# Side-chain swaps in a minibinder against a bacterial sugar-phosphate isomerase domain

An arginine stood out from one strand of the target, a charged landmark beside a largely hydrophobic stretch of the binding site. The target was a bacterial glucosamine/galactosamine-6-phosphate isomerase domain-containing protein, and its partner was a 73-residue minibinder. All structures and binding outcomes here were predicted by computation, not measured.

Target: MKIEVAETHPASFRKYLQERFLSYAVGAKAHLVNGEKDIANHFAELTRDIRRAPLDLSLIGIGENAHIAFNDPPADFNSTEAYKVVELDVACKGQQVREGWFESLEKVPNQAITMTVRQILDSATIISCVPYQVKANAIKLTLRDETTAQVPASILKTHKDWRLFLDQESASELDV

Starting binder, the first lead: MIARPATVEAAGERVGIVAADLYESPSETYYFIQPVRDAEGRRVLRPRRLTRAQARRQLRRSLREFLPGFPLR

Predicted complex (target, then binder):
Amino acid sequence: MKIEVAETHPASFRKYLQERFLSYAVGAKAHLVNGEKDIANHFAELTRDIRRAPLDLSLIGIGENAHIAFNDPPADFNSTEAYKVVELDVACKGQQVREGWFESLEKVPNQAITMTVRQILDSATIISCVPYQVKANAIKLTLRDETTAQVPASILKTHKDWRLFLDQESASELDV
Amino acid sequence: MIARPATVEAAGERVGIVAADLYESPSETYYFIQPVRDAEGRRVLRPRRLTRAQARRQLRRSLREFLPGFPLR
């Protein structure tokens, strides 16, 4: 079966990385995930590469439904894999359109490759920058005392060095 | 299928990038949260309210630990 990546072509994500990170990082080298390859062999290669040593840092956003990466609610906190293929629900597809990755809901692919929750947590430091009003409810749910798969980002509170940056809008539902 | 996770290696550091939202916010007030453990080992949230300038300096400081050339913006 051929797997097609309609909007998030590797060149598009490479441009995003170049504009936001690589142009400022001295001697940086990027290793991208390719959704067009034979998935089984690709995951084996990616897993060997990422697991050479723990990541020093992961930059992890929090979605409108509190997902991290593409680990939508209810998240799989137990997988020991580094990467997995996930099905996207309509809410996650809608977020992709609102964030400007795709022109319309119909153009969003049904699947994504995600770094798993366990692999994210293996990072030594996690930084989350989460601005804007649309994220406010997810942040409220994330920062409650409970850690639950229904609020995937809530697991980040268990990490030894999680650093969260909010603006006034994304913090608007917090008691601060 | 959507494929956005990447790793970046610079100056001996390995950075995972998964859908980070680092673009500029127009807000003048920010919050920085870094959970700490209390004497009983419980995670306690201690939000710090920051001005825009303070938040950008805090973020740049955090990122430059791993990406030395990252600009302060």
């Amino acid at each position: 079966m051929k797997i097609e990546v309609a909007e998030t072509h590797p060149a598009s994500f490479r441009k995003y990385l170049q504009e936001r990170f690589l142009s400022y990082a001295v001697g940086a080298k990027a290793h991208l995930v390719n959704g067009e390859k034979d998935i089984a062999n690709h995951f084996a290669e990616l897993t060997r590469d990422i697991r050479r040593a723990p990541l020093d840092l992961s930059l992890i956003g929090i979605g409108e439904n509190a997902h991290i990466a593409f680990n939508d609610p209810p998240a799989d906190f137990n997988s020991t894999e580094a990467y997995k293929v996930v099905e996207l629900d309509v809410a996650c597809k809608g977020q992709q359109v609102r964030e400007g990755w795709f022109e319309s809901l119909e153009k969003v692919p049904n699947q994504a490759i995600t770094m798993t929750v366990r692999q994210i947590l293996d990072s030594a430091t996690i930084i989350s920058c989460v601005p804007y009003q649309v994220k406010a409810n997810a942040i409220k749910l994330t920062l409650r005392d409970e850690t639950t798969a229904q609020v995937p980002a809530s697991i980040l509170k268990t990490h030894k060095d999680w650093r969260l940056f909010l603006d006034q809008e994304s913090a608007s539902e917090l008691d601060v | 299928m959507i494929a956005r996770p990447a790793t970046v290696e610079a100056a001996g550091e390995r950075v995972g990038i998964v859908a980070a939202d680092l673009y500029e916010s127009p807000s003048e007030t920010y919050y920085f949260i870094q959970p700490v453990r209390d004497a009983e080992g419980r995670r306690v949230l201690r939000p710090r309210r920051l001005t825009r300038a303070q938040a950008r300096r805090q973020l740049r400081r955090s990122l430059r630990e791993f990406l030395p050339g990252f600009p302060l913006r």

## M1→F/F70→Y

Binder M1 touched target I3, V85 and Q111 through I113, while binder F70 grazed target R20, F21 and Y24. The predicted outcome was essentially unchanged affinity. F1 reached target G35 and I39 but left I3 and A112, perhaps an even trade; Y70 rested on target F21.

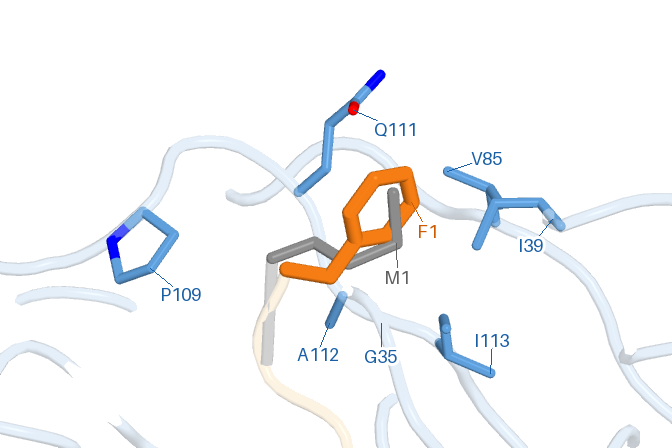
M1→F (old side chain gray, new orange) is shown with target G35, I39 and V85 (blue). Each close-up shows one of several predicted models, with close polar atoms joined by dashes; the text follows the consensus of the predictions, so the two can differ.

## P5→R/E13→L/D21→T

Binder P5 touched target V33 and Y83; binder E13 and D21 lay near the target acids D56 and E99. Predicted binding held steady. R5 hydrogen-bonded to target V33 through its backbone and both acid pairings vanished, but hydrogen bonds lost elsewhere may have offset this.

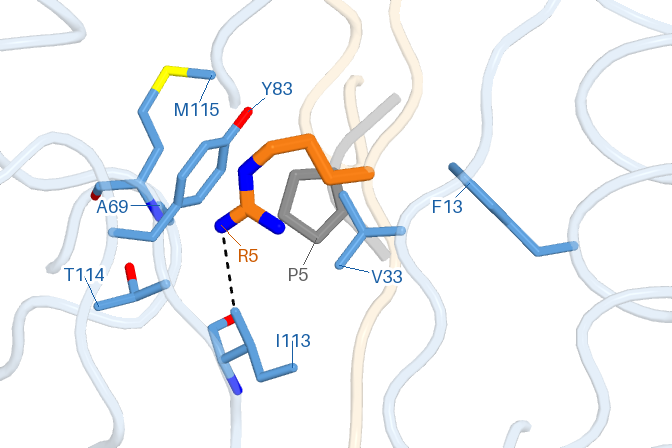
P5→R is shown with target V33, Y83 and M115.

## M1→I/I33→F

Binder M1 lay against target V85, and binder I33 paired with target L164. These swaps did not appreciably alter predicted binding. I1 kept much of the packing, and F33 added target L143, L166 and L174, though its neighbor Q34 lost contacts, possibly cancelling any gain.

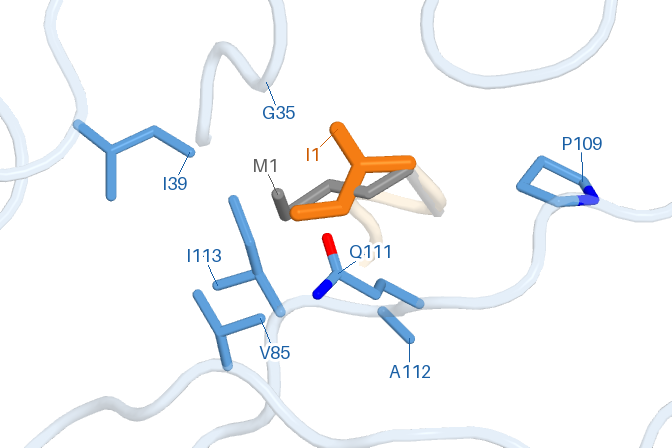
M1→I is shown with target G35, V85 and I113.

## Y23→R/P35→F

Binder Y23 had no steady partner, and P35 touched target W162. Modelled recognition about equalled that of the current lead. R23 only brushed the target, while F35 added target L143 and K157; two hydrogen bonds lost elsewhere may have balanced that packing.

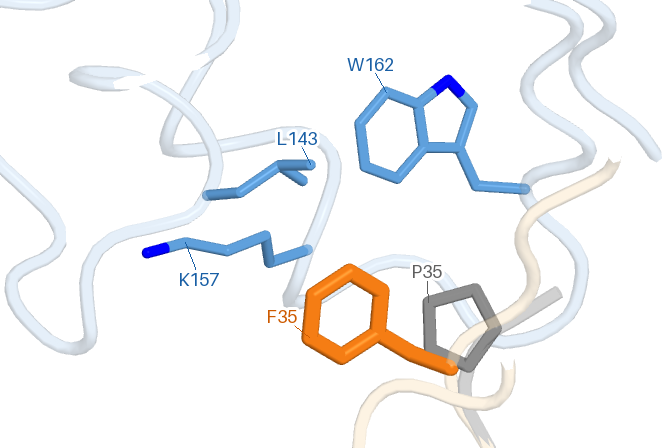
P35→F is shown with target L143, K157 and W162.

## E9→H/Y23→L/Q34→Y

Binder E9 formed a salt bridge with target R52, loop residue Y23 lacked a partner, and Q34 hydrogen-bonded to target D161. The change helped predicted binding, and this design became the current lead. H9 lost the bridge and Y34 merely grazed target W162, but L23 settled on target C129 and F165. That hydrophobic contact was a plausible cause, although no design isolated it.

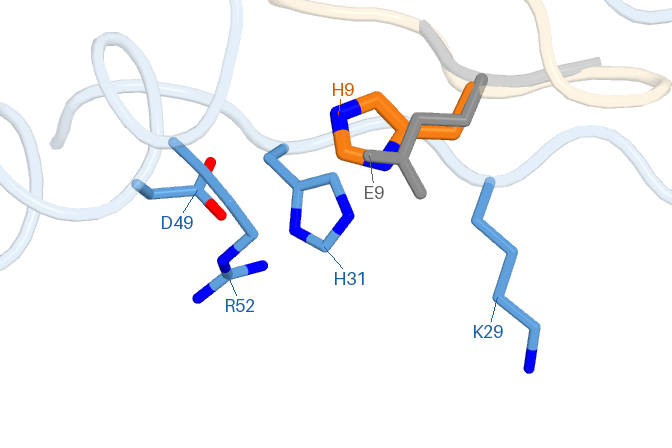
E9→H is shown with target K29, H31 and R52.

## R14→P/L59→V

Binder R14 paired its backbone with target D56 and L57, and helical L59 touched target C129 and F165. With these swaps, computed affinity stayed about where it was. The binder shifted, placing P14 against target F13, Y16 and W101, while V59 kept target F165. Proline lacks a backbone NH, which may have disfavored the old pairing.

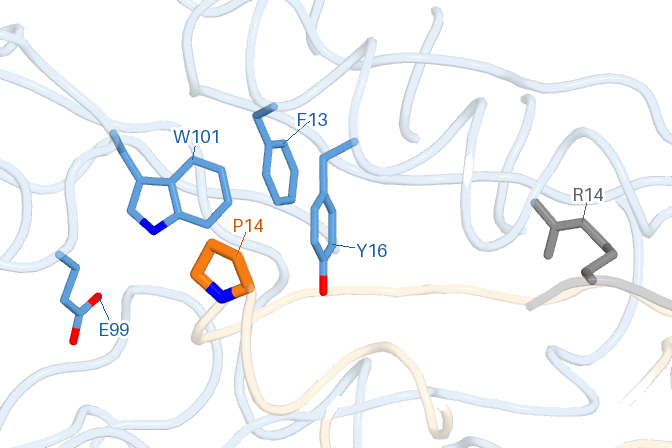
R14→P is shown with target F13, Y16 and W101, the old binder laid onto the new pose.

## R49→K/L59→M/F70→I

Binder R49 had no stable contact, L59 met target C129 and F165, and F70 met target Y24. The prediction was no real change in affinity. Each replacement kept the same contacts, or lack of them, probably because charge and hydrophobicity were conserved.

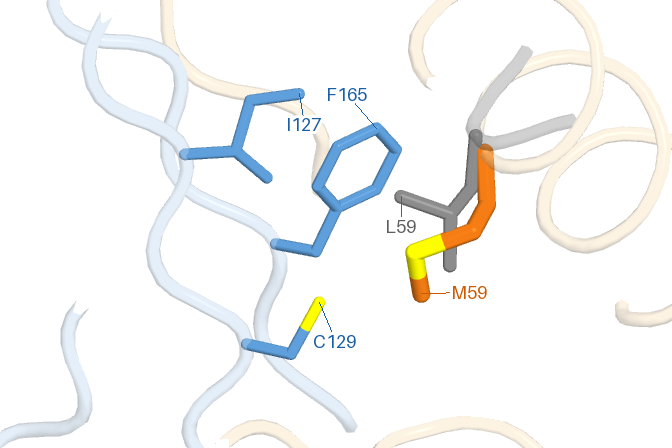
L59→M is shown with target I127, C129 and F165.

## R14→F/G16→N/E65→R

Binder R14 and G16 paired with the target strand around L57, and binder E65 bridged to the landmark arginine, target R163. Predicted binding held. The pose moved, with F14 on target H67, N16 on target F13 and R65 unpartnered. New pairing between binder T7 and target D56 may have compensated.

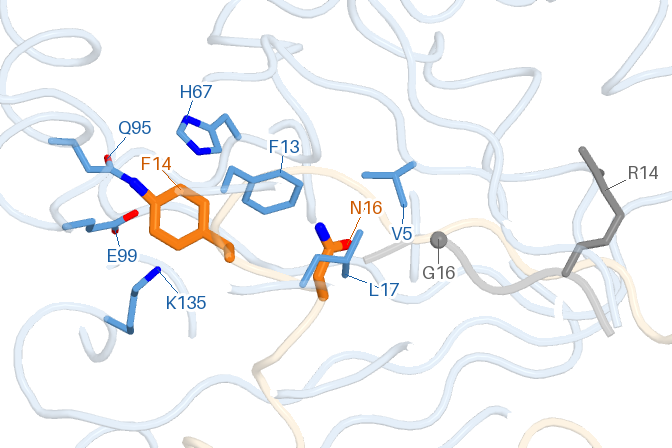
R14→F/G16→N is shown with target F13 and H67, the old binder laid onto the new pose.

## L23→I/E65→W

Binder L23 touched target C129 and F165, and E65 paired with target R163. These swaps left modelled binding much the same. I23 preserved both contacts, whereas W65 found no steady partner, suggesting that the salt bridge was dispensable.

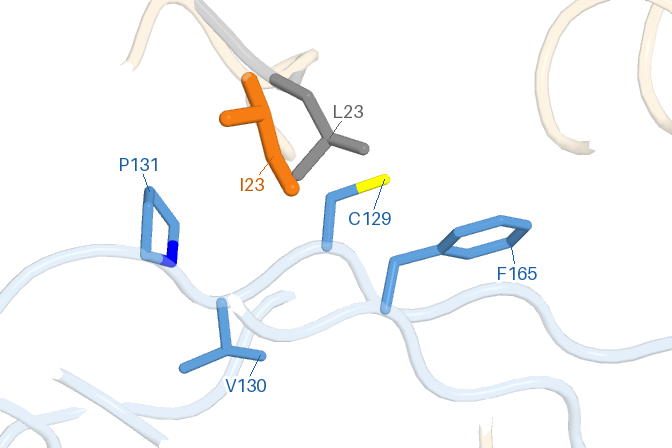
L23→I is shown with target C129 and F165.

## A6→L/L22→M/F70→V

Binder A6 touched target F13, L22 touched target R20 and F21, and F70 touched target Y24. Predicted recognition roughly matched the current lead's. In a shifted pose, L6 met target M1 and D56, M22 met the target patch around C129 and F165, and V70 kept its partner. New packing apparently replaced what was lost.

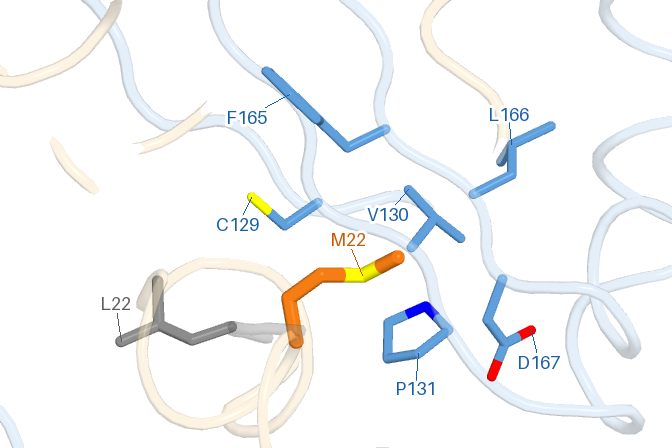
L22→M is shown with target C129, P131 and F165, the old binder laid onto the new pose.

## S62→R/G69→L

Binder S62 hydrogen-bonded to target R163, and G69 skimmed target Y24. The change was about neutral for predicted binding. R62 leaned on target I127 and L69 on target F21 and Y24, perhaps making up for the lost polar links to R163.

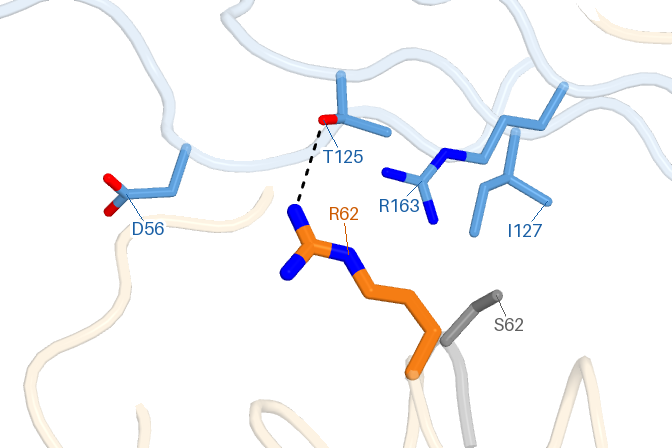
S62→R is shown with target I127 and R163.

## H9→E/F66→M

Binder H9 lay on target H31, and helical F66 on target D56, L57 and T125. With these swaps, predicted affinity rose, and the design became the current lead. E9 restored the salt bridge to target R52, while M66 kept only target T125. Either the charge pairing or relief from a bulky ring could have contributed.

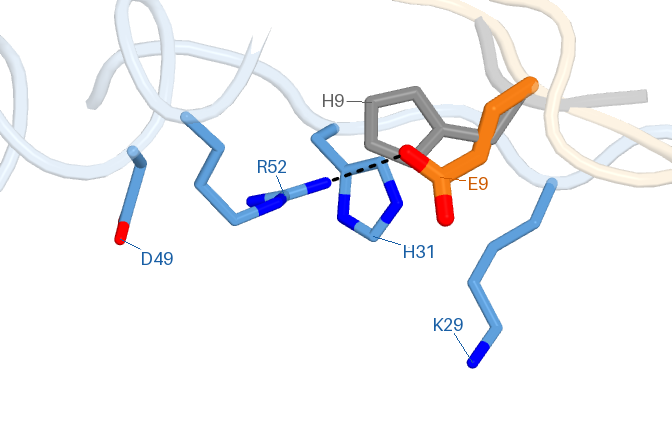
H9→E is shown with target H31 and R52.

## E9→H/E24→Y

Binder E9 bridged to target R52, and E24 brushed target R20 and Y132. The predicted outcome was a loss of affinity. The new tyrosine rested on target R20, but H9 gave up the bridge. That loss was a likely cost, which accompanying swaps may have outweighed when histidine first appeared.

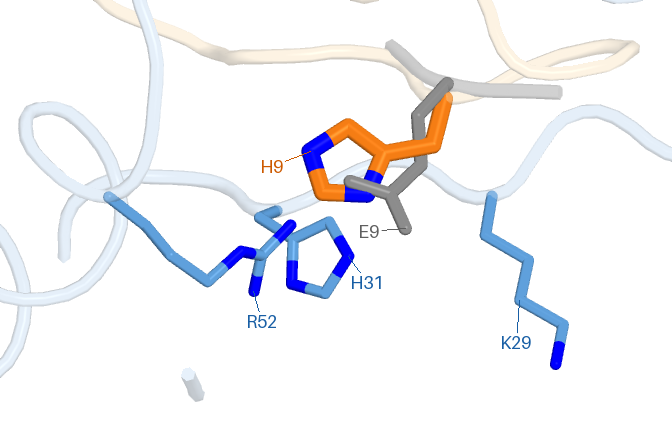
E9→H is shown with target K29, H31 and R52.

## I33→F/M66→A

Binder I33 touched only target L164, and M66 only target T125. Predicted binding improved, making this design the current lead. F33 extended to target L143, L166 and L174, and A66 sat against target L57 and T125. Because I33→F had brought no gain alongside M1→I, the benefit may have depended on the smaller residue at 66 or on the changed background.

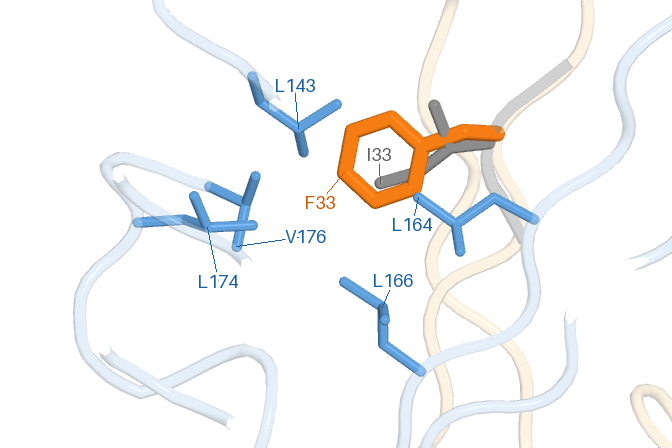
I33→F is shown with target L143, L164, L166 and L174.

## G16→A/S25→D

Binder G16 paired with target L57 and L59, and S25 hydrogen-bonded to target D167. These swaps scarcely altered computed binding. A16 added packing against target L55, S58 and M115, possibly offset by repulsion between binder D25 and target D167.

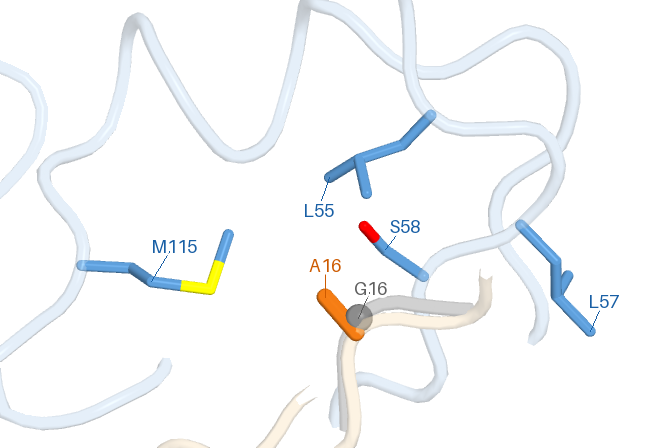
G16→A is shown with target L55, S58 and M115.

## P35→H/F70→N

Binder P35 touched target D161, and F70 now lay against target F21, A25 and A28. Predicted recognition was poorer than in the current lead. H35 hydrogen-bonded to the backbone of target K157, but N70 had no steady contact. Lost hydrophobic packing was a plausible cause, since earlier designs had tolerated tyrosine, isoleucine and valine there, though H35 could have contributed.

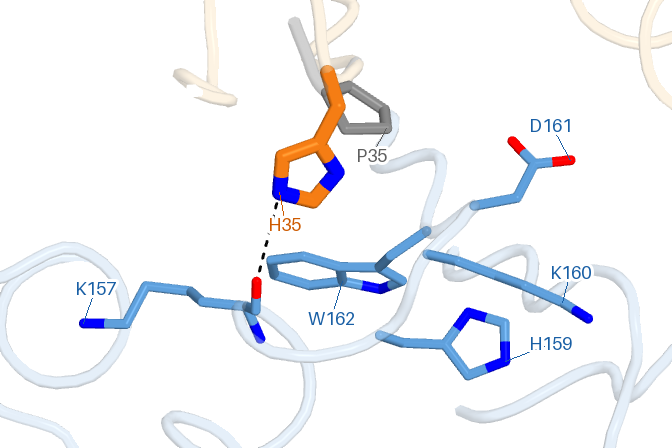
P35→H is shown with target K157, D161 and W162.

## R43→K/L67→Q

Binder R43 hydrogen-bonded to the backbone of target T158 and lay along H159 and K160; binder L67 touched target L57. The change hurt predicted binding severely. K43 bonded to the backbone of target T158 and H159 but lost the packing, and Q67 set a polar amide against target L57. Either could have been costly, although the contacts did not explain so large a drop.

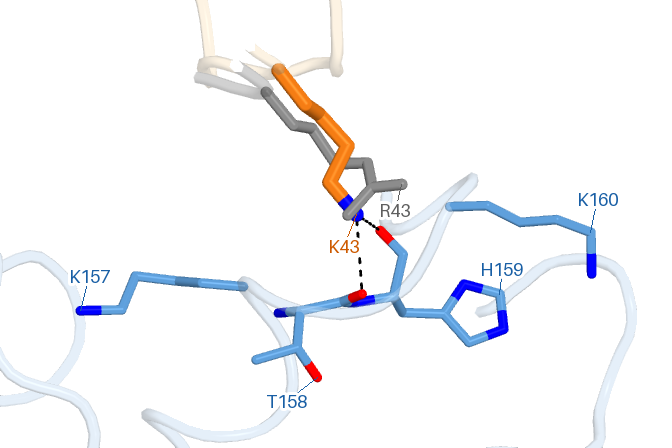
R43→K is shown with target T158, H159 and K160.

## What this target wants from a binder

The best design came from I33→F/M66→A and differed from the start by Y23→L/I33→F/Q34→Y/F66→A. It was predicted to bind far better than the start, with a confidently modelled interface.

Final binder: MIARPATVEAAGERVGIVAADLLESPSETYYFFYPVRDAEGRRVLRPRRLTRAQARRQLRRSLREALPGFPLR

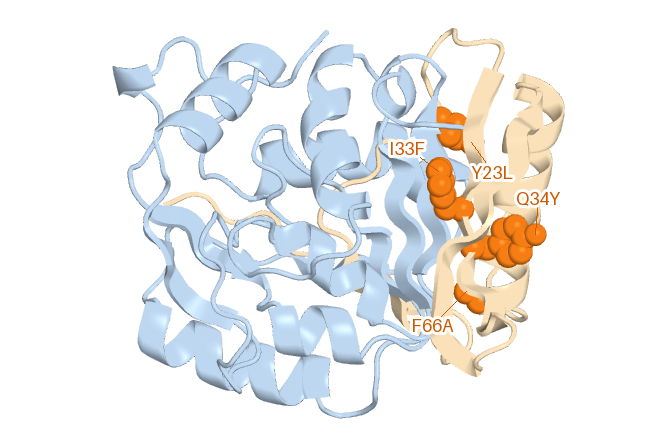
The final complex is shown with the target pale blue, the binder pale orange and side chains that differ from the start as orange spheres.

The predictions favored an interface built on backbone pairing: binder 7 and 9 with target H31 and K29, binder 14 and 16 with target D56, L57 and L59, and binder 29, 31 and 33 with target Q168, L166 and L164.

On that frame, they favored glutamate at binder 9 facing target R52, an aliphatic residue at 23 against target C129 and F165, and phenylalanine at 33 among the target's leucines, combined with alanine at 66. The best design also kept arginine at 43 and hydrophobic residues at 67 and 70, whereas binder positions 1, 59, 62 and 65 tolerated change.

The predictions argued against E9→H/E24→Y, P35→H/F70→N and especially R43→K/L67→Q. Because the swaps came in groups, the lesson remained an inference: keep the salt bridge to target R52, and avoid polar amides where binder 67 and 70 meet hydrophobic surface.